Client: My target is a bacterial NAD-dependent epimerase/dehydratase domain-containing protein, and I have a 77-residue minibinder designed against it.

Target: MAFASSAGAIYAGSAEYFISERTDPVPTTAYAREKLTQEALVRSFADANGGRTVLLARLSTLYGVGQSFGKQQGLIAHIARCILRNRPIQIYVPLDTIRDYIAADDAAAAMIWALRATSDEPGVLTKIIASEQPVTIAEIISVFKRIARRAPRLITSASKRTGIYPRRVQFRSVVAPQSAWVPKTSLLVGIAQVMAAERAAFAHGPEA

Starting design: SDEEIAKALMKLLKKQVEQFQIFAEDFKDGDDEDGKEILEEMKNYLKVQMDILKEDFGDTDDLDAFFKDALDVLDLQ

Backbone model:
């Protein structure tokens, strides 16, 4: 059994240069506290059911094809749709903001490999599922420029509330399985797939 | 079990190959340098995944046939 939690939310208040599973959570939002409450409930469920094997997957920012339950979401999908519709892109944080973005299919593979590592062992395994590649928003825009063959129009503004979140969030998991399956989808490939999927959805129109 | 894990990973990779095939059709006619780079990275991704699966689960005829077909499609570019 696997439960999806959020590394970005849970660790948002952390001052650590590299965030690992050994880093103390520092939630700064109601959403982050809700996720920690959900994790505690999952641990209680596993304990009450004979130590049932559970993966608590603390995911970084998912993007791309393979997101179930509707349309692609998040910054990368938003930029793709804006480019296709020739609309300006609103960015509320500095362009040098560093986050971790993981392709949805890479996260799925990483979770499957982590579930294998928990096989035959009762209990709860907590693992950060991230690309472990720091990426700026400027780098994302640069990749879109290469793929779309034009510069997207940007409207930038900083929210006063961005001071709660660190300028840089970078993950480095220390929980097995170690590195042999480390997500390999480059940002170039991942964004190209997002653009192809959004272009296909745009071409089908409302009747599709 | 290892059998269930391998089936789940193969199902995921089958979906990824379908997405790569859609992308490859868009670039089969051009001398687009970015498209060629993207297709080469997709091919390398599949080769790495195949090597990992073979290392941990051993060779199977179905797995070998699947990856040979997928790599041939990408090499048509």
């Amino acid at each position: 059994m696997a439960f999806a939690s959020s590394a970005g939310a849970i660790y948002a208040g952390s001052a650590e240069y590299f965030i690992s599973e050994r880093t103390d959570p520092v939630p700064t939002t109601a959403y982050a506290r809700e996720k920690l409450t959900q994790e505690a409930l999952v641990r209680s469920f596993a304990d009450a059911n004979g130590g049932r094997t559970v993966l608590l997957a603390r995911l970084s920012t998912l993007y791309g094809v393979g997101q179930s339950f509707g349309k692609q979401q998040g910054l990368i999908a938003h930029i793709a749709r804006c480019i296709l519709r020739n609309r300006p892109i609103q960015i509320y944080v500095p362009l040098d903001t560093i986050r971790d973005y993981i392709a949805a299919d890479d996260a799925a593979a990483a979770m499957i490999w982590a579930l294998r590592a928990t096989s035959d062992e009762p209990g709860v395994l907590t693992k950060i599922i991230a690309s472990e590649q720091p990426v700026t928003i400027a780098e994302i825009i640069s990749v879109f420029k290469r793929i779309a063959r034009r510069a997207p129009r940007l409207i930038t503004s900083a929210s006063k509330r961005t001071g709660i979140y660190p300028r840089r969030v970078q993950f480095r998991s220390v929980v097995a399985p170690q590195s042999a399956w480390v997500p390999k989808t480059s940002l170039l490939v991942g964004i190209a797939q997002v653009m192809a999927a959004e272009r296909a959805a745009f071409a089908h129109g409302p009747e599709a | 079990s290892d059998e269930e894990i391998a089936k789940a990973l193969m199902k995921l990779l089958k979906k990824q190959v379908e997405q790569f095939q859609i992308f490859a059709e868009d670039f089969k006619d051009g001398d687009d340098e970015d498209g060629k780079e993207i297709l080469e990275e997709m091919k390398n991704y599949l080769k790495v995944q195949m090597d990992i699966l073979k290392e941990d689960f051993g060779d199977t005829d179905d797995l070998d046939a699947f990856f040979k077909d997928a790599l041939d499609v990408l090499d048509l570019q």

How does it sit?

Consultant: All structures and binding changes here are computed, with no laboratory measurement behind them. The binder's first two helices form the interface. Its Ile5, Leu9, Leu12, Ile52 and Phe57 cover a hydrophobic patch around target Ile112 and Trp113, while its Ile38 and Met42 lie against target Leu188, Val189 and Ala192. Acidic binder residues pair with target Arg116, Arg146 and Arg149.

Client: What does Ile38→Leu do? In helix 2, the isoleucine rests on target Leu188 and Ala192.

Consultant: It is predicted to be very damaging, and no reliable binding pose emerges. Leucine is equally large and similarly hydrophobic, so the site probably depends on isoleucine's β-branched shape.

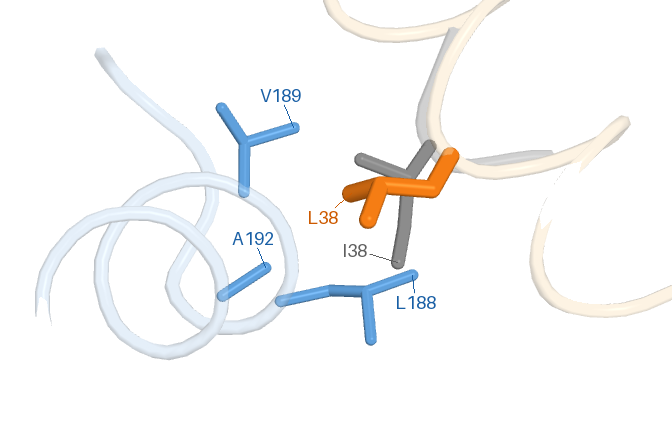
Ile38→Leu near target Leu188, Val189 and Ala192, with the old side chain gray, the new one orange and target residues blue. Throughout, dashed lines are the polar contacts of just the one model drawn; the discussion ignores those that don't recur across predictions.

Client: And Ile5→Lys, where helix 1 meets target Ile112 and Arg116?

Consultant: Predicted affinity is essentially unchanged. Lysine keeps both contacts and reaches target Leu115. Its hydrocarbon stem can presumably stand in for isoleucine while its charge stays in water.

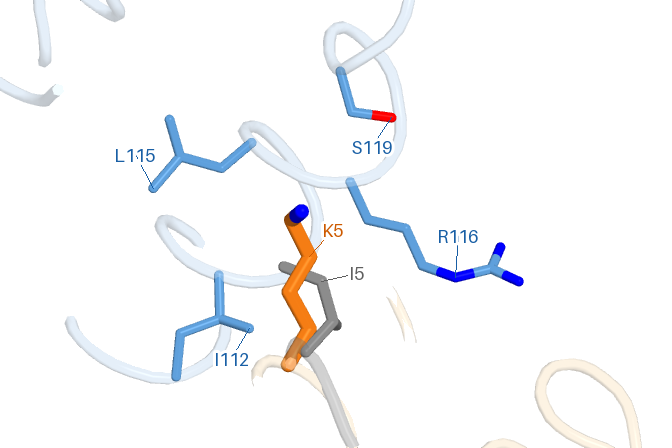
Ile5→Lys beside target Ile112, Leu115 and Arg116.

Client: Suppose that comes as Ile5→Lys/Met42→Gln/Phe57→Tyr. Met42 touches target Val189, and Phe57 lies against target Trp113 and Arg116.

Consultant: The calculation strongly disfavors this candidate and cannot place it confidently. Since Lys5 alone is tolerated, suspicion falls on the polar groups added at hydrophobic positions 42 and 57, though their effects cannot be separated.

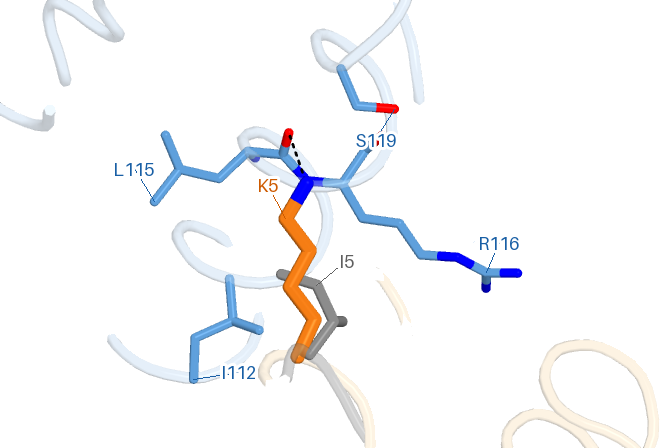
Ile5→Lys with target Ile112, Leu115, Arg116 and Ser119.

Client: How about Asp2→Leu/Glu37→Asn/Glu41→Asp? Asp2 pairs with target Arg116. Glu37 pairs with target Arg146 and touches Leu188, and Glu41 hydrogen-bonds to target Ser186 and touches Val189.

Consultant: Expect a much weaker binder, with no dependable pose. The substitutions remove charges that complement arginines and shorten both glutamates, plausibly leaving their partners out of reach. None can be singled out.

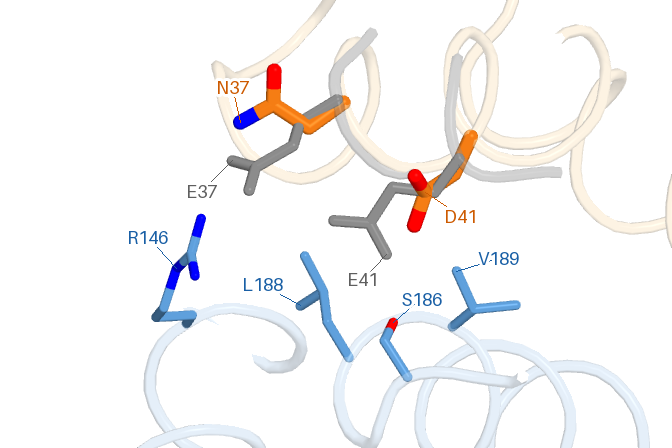
Glu37→Asn and Glu41→Asp, laid onto the earlier design's pose, near target Arg146, Ser186, Leu188 and Val189.

Client: What about Ile5→Phe, at that same contact with target Ile112 and Arg116?

Consultant: It is predicted to be tolerated, without gain. The ring leaves Ile112 and lies against target Leu115, Arg116 and Ser119. With lysine also accepted, this looks like a forgiving edge position.

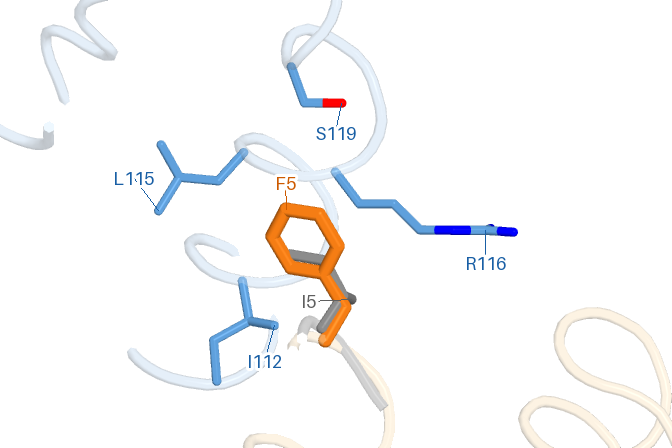
Ile5→Phe among target Ile112, Leu115, Arg116 and Ser119.

Client: Binder Asp32, in a loop, forms a salt bridge with target Arg149. What happens with Asp32→Ala?

Consultant: The calculation is indifferent. Alanine makes no lasting target contact, which suggests that the bridge contributes little, as is common for ion pairs exposed to water.

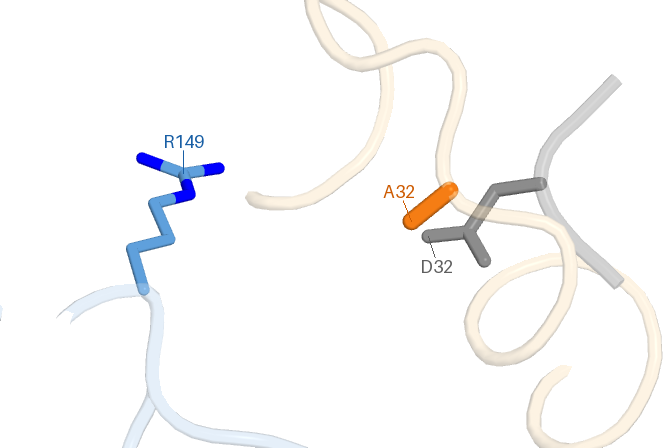
Asp32→Ala near target Arg149.

Client: And Asp56→Asn in helix 2? The aspartate lies on target Trp113 and forms a salt bridge with Arg116.

Consultant: Predicted affinity increases greatly, making this the incumbent. Asparagine stays on Trp113 and hydrogen-bonds to Arg116. A neutral amide may cost less to pull out of water beside the tryptophan ring while still offering the arginine an oxygen.

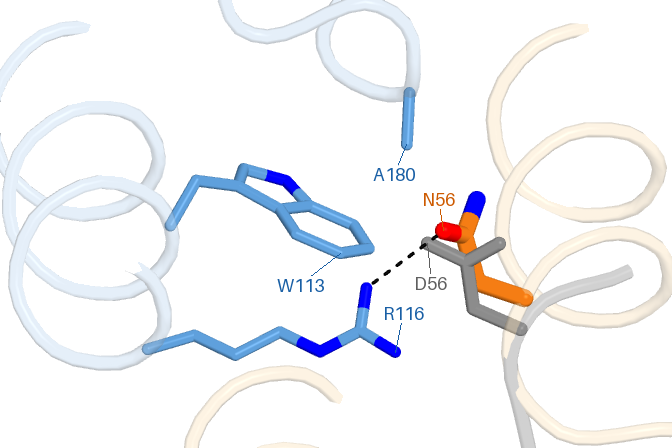
Asp56→Asn near target Trp113 and Arg116.

Client: On that background, what about Phe27→Tyr? This helix 1 residue has no persistent contact with the target.

Consultant: It is predicted to improve binding, and Tyr27 joins Asn56 in the incumbent. Tyrosine makes no persistent target contact either, so the contacts leave the gain unexplained.

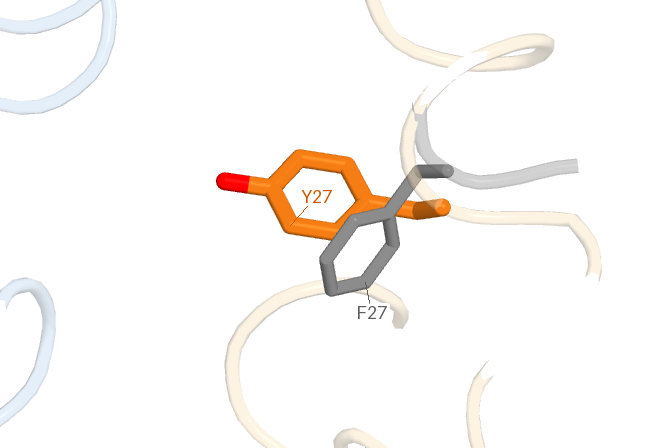
Phe27→Tyr, with no target residue close enough to draw.

Client: Next is Lys15→Arg/Phe23→Leu/Gln49→Met. In the incumbent, Lys15 pairs with target Asp105, Phe23 covers target Ala192, Gln193 and Ala196, and Gln49 touches target Pro183.

Consultant: The calculation favors this candidate, so all three substitutions carry forward. Arg15 keeps the salt bridge, Leu23 touches only Ala192, and Met49 stays on Pro183. Elsewhere, binder Asp34 gains a bridge to target Arg149. Methionine may suit the nonpolar proline ring better than glutamine, but the credit belongs to the group.

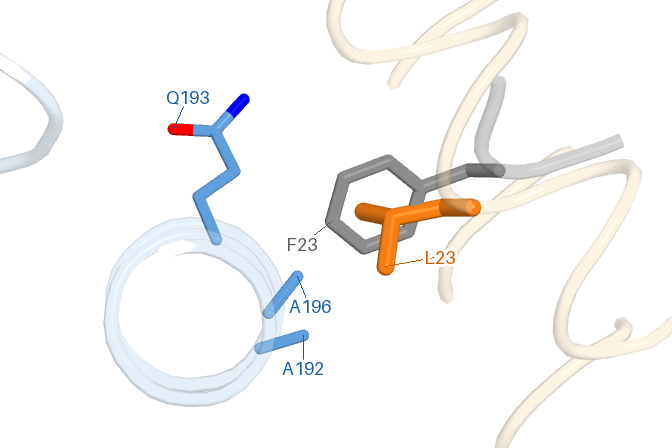
Phe23→Leu facing target Ala192, Gln193 and Ala196.

Client: Then Gln19→Ala/Ile52→Leu/Leu53→Met? Gln19 touches target Val65 and Gln193, Ile52 sits against target Trp113, Trp181 and Val182, and Leu53 also meets Trp113.

Consultant: Predicted affinity decreases, and the incumbent stands. Ala19 only grazes Gln193, Leu52 loses Val182, and Met53 hardly reaches Trp113. Binder Gln16 also loses its hydrogen bond to target Asp105. Looser packing is a plausible cause.

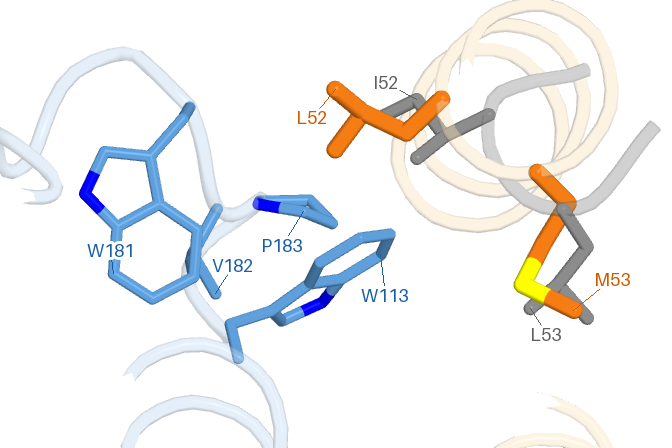
Ile52→Leu and Leu53→Met near target Trp113, Trp181, Val182 and Pro183.

Client: What does Leu23→Lys do to the helix 1 contact with target Ala192?

Consultant: It is predicted to impair binding severely. Lysine still touches Ala192, though binder Gln19 loses target Val65. The likely problem is a charge against a nonpolar surface, with no acidic partner to compensate.

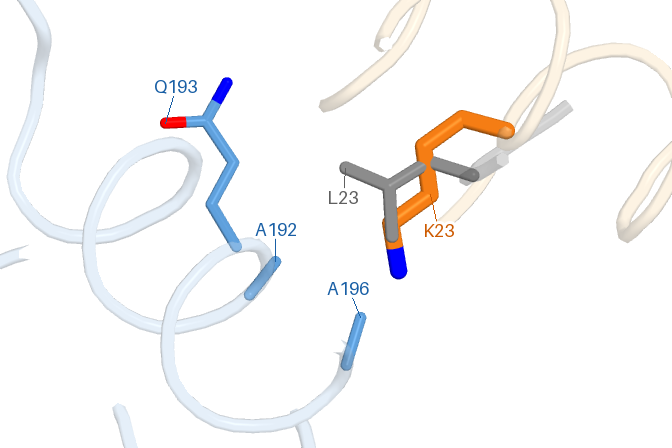
Leu23→Lys beside target Ala192, Gln193 and Ala196.

Client: Consider Arg15→His/Met49→His/Phe57→Trp. Arg15 pairs with target Asp105, Met49 touches target Pro183, and Phe57 rests on target Trp113 and Arg116.

Consultant: It is expected to bind about as well as the incumbent, which stays. His15 hydrogen-bonds to Asp105 and touches target Val65 and Gln67. His49 adds a hydrogen bond to the Pro183 backbone, and Trp57 keeps phenylalanine's partners. Binder Asn56 loses a backbone hydrogen bond to Arg116, so gains and losses may cancel.

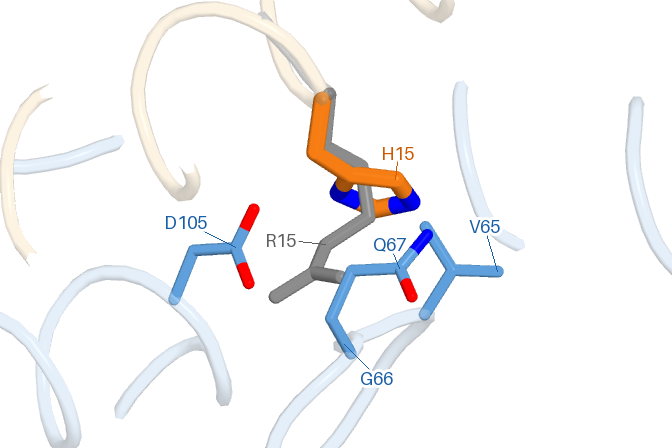
Arg15→His near target Val65, Gln67 and Asp105.

Client: And Ala8→Gln, where helix 1 touches target Ile112?

Consultant: Predicted affinity holds steady. Glutamine keeps that contact and finds no new partner, so its extra length probably extends into solvent.

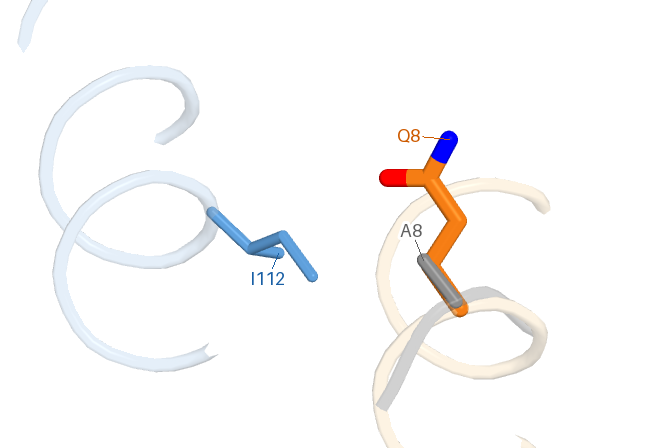
Ala8→Gln next to target Ile112.

Client: What about Phe67→Ile, in binder helix 3, which has no stable contact with the target?

Consultant: The calculation shows no real preference. Isoleucine also stays clear of the target, and presumably serves the binder's fold well enough.

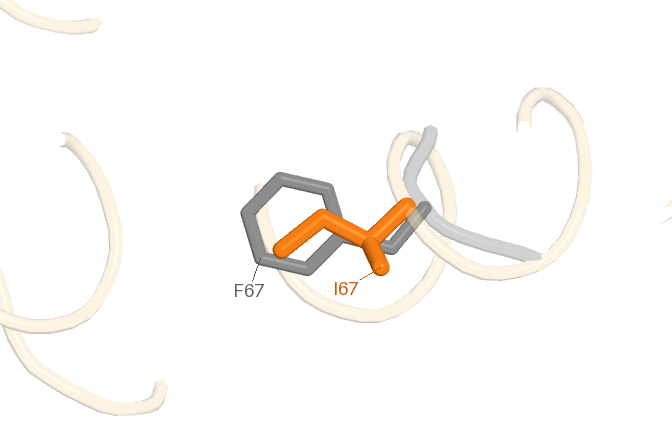
Phe67→Ile, with no target residue within drawing range.

Client: How does Leu53→Met fare alone, given leucine's contact with target Trp113?

Consultant: It is predicted to be tolerated, though it is not adopted. Methionine only brushes Trp113, so that contact seems dispensable. The earlier decline with this substitution therefore more likely involves Ala19, Leu52 or the combination.

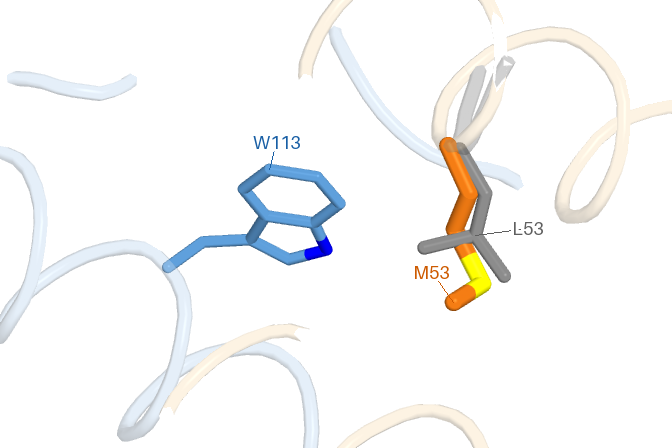
Leu53→Met beside target Trp113.

Client: And Leu9→Tyr/Leu23→Phe/Asp32→Phe? Leu9 nestles among target Ala109, Ile112 and Trp113, Leu23 touches target Ala192, and Asp32 pairs with target Arg149.

Consultant: This candidate is heavily disfavored by the calculation. Tyr9 keeps leucine's neighbors and hydrogen-bonds to Trp113 and the Ala109 backbone, Phe23 adds target Ala196, and Phe32 makes no lasting contact. However, binder Gln16, Asp34 and Tyr45 lose polar links to target Gln193, Arg149 and Asp106, respectively. Earlier designs accommodate Phe23 and the loss of Asp32, so the bulky Tyr9 may be shifting the binder, but it is not tested alone.

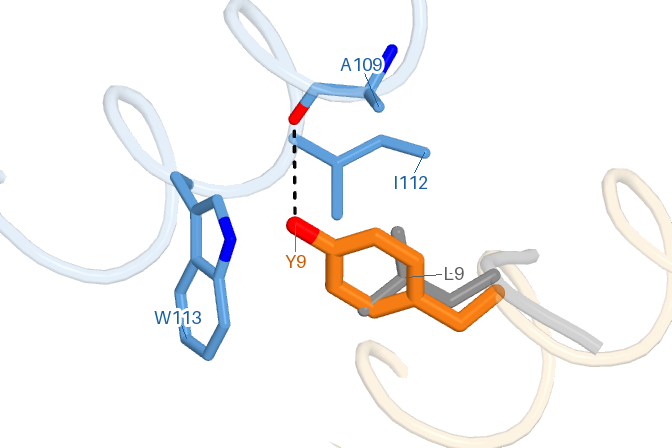
Leu9→Tyr among target Ala109, Ile112 and Trp113.

Client: What about Met42→Leu/Tyr45→Ala/Met49→Ser along helix 2? Met42 touches target Val189, Tyr45 hydrogen-bonds to target Asp106 and lies on Pro183 and Lys184, and Met49 also meets Pro183.

Consultant: That is expected to be a weaker binder than the incumbent. Leu42 keeps Val189, but Ala45 loses the target and Ser49 scarcely reaches Pro183. Uncovering that target loop and giving up the tyrosine's hydrogen bond probably both matter, although neither is isolated.

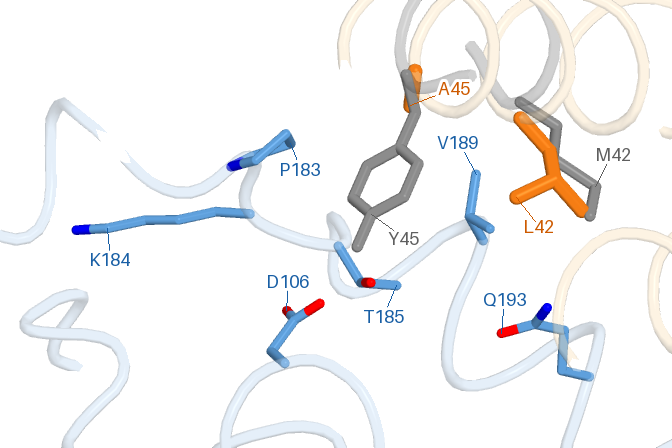
Tyr45→Ala and Met42→Leu near target Asp106, Pro183, Lys184 and Val189.

Client: Which design comes out best overall?

Consultant: The one carrying Lys15→Arg/Phe23→Leu/Phe27→Tyr/Gln49→Met/Asp56→Asn. Its interface is confidently modelled, and it is expected to be a much stronger binder than the starting design.

Final design: SDEEIAKALMKLLKRQVEQFQILAEDYKDGDDEDGKEILEEMKNYLKVMMDILKENFGDTDDLDAFFKDALDVLDLQ

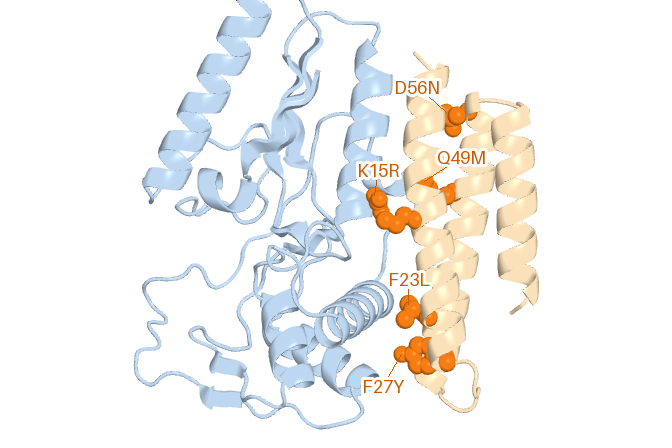
The final complex, with the target pale blue, the binder pale orange and side chains that differ from the start as orange spheres.

Client: So what does this target want from a binder?

Consultant: The predictions favor well-fitted hydrophobic side chains bordered by polar partners. Binder Leu9, Leu12, Ile52 and Phe57 cover the patch around target Ile112 and Trp113, with neutral Asn56 clearly preferred to aspartate beside target Trp113 and Arg116. Around target Leu188, Val189 and Ala192, they favor isoleucine at binder position 38 and nonpolar residues at 23 and 42. Binder Tyr45 and Met49 cover target Pro183, while Arg15, Glu37 and Glu41 engage target Asp105, Arg146 and Ser186, though the support for these comes from grouped substitutions. Binder Tyr27 is favored without touching the target, and positions 5, 8, 32, 53 and 67 allow some freedom.

The clearest predicted hazards are leucine at 38 and lysine at 23. Combinations that enlarge Leu9, add polar groups at 42 and 57, shorten the glutamates, or trim Gln19 or Tyr45 are also disfavored, even where new hydrogen bonds appear.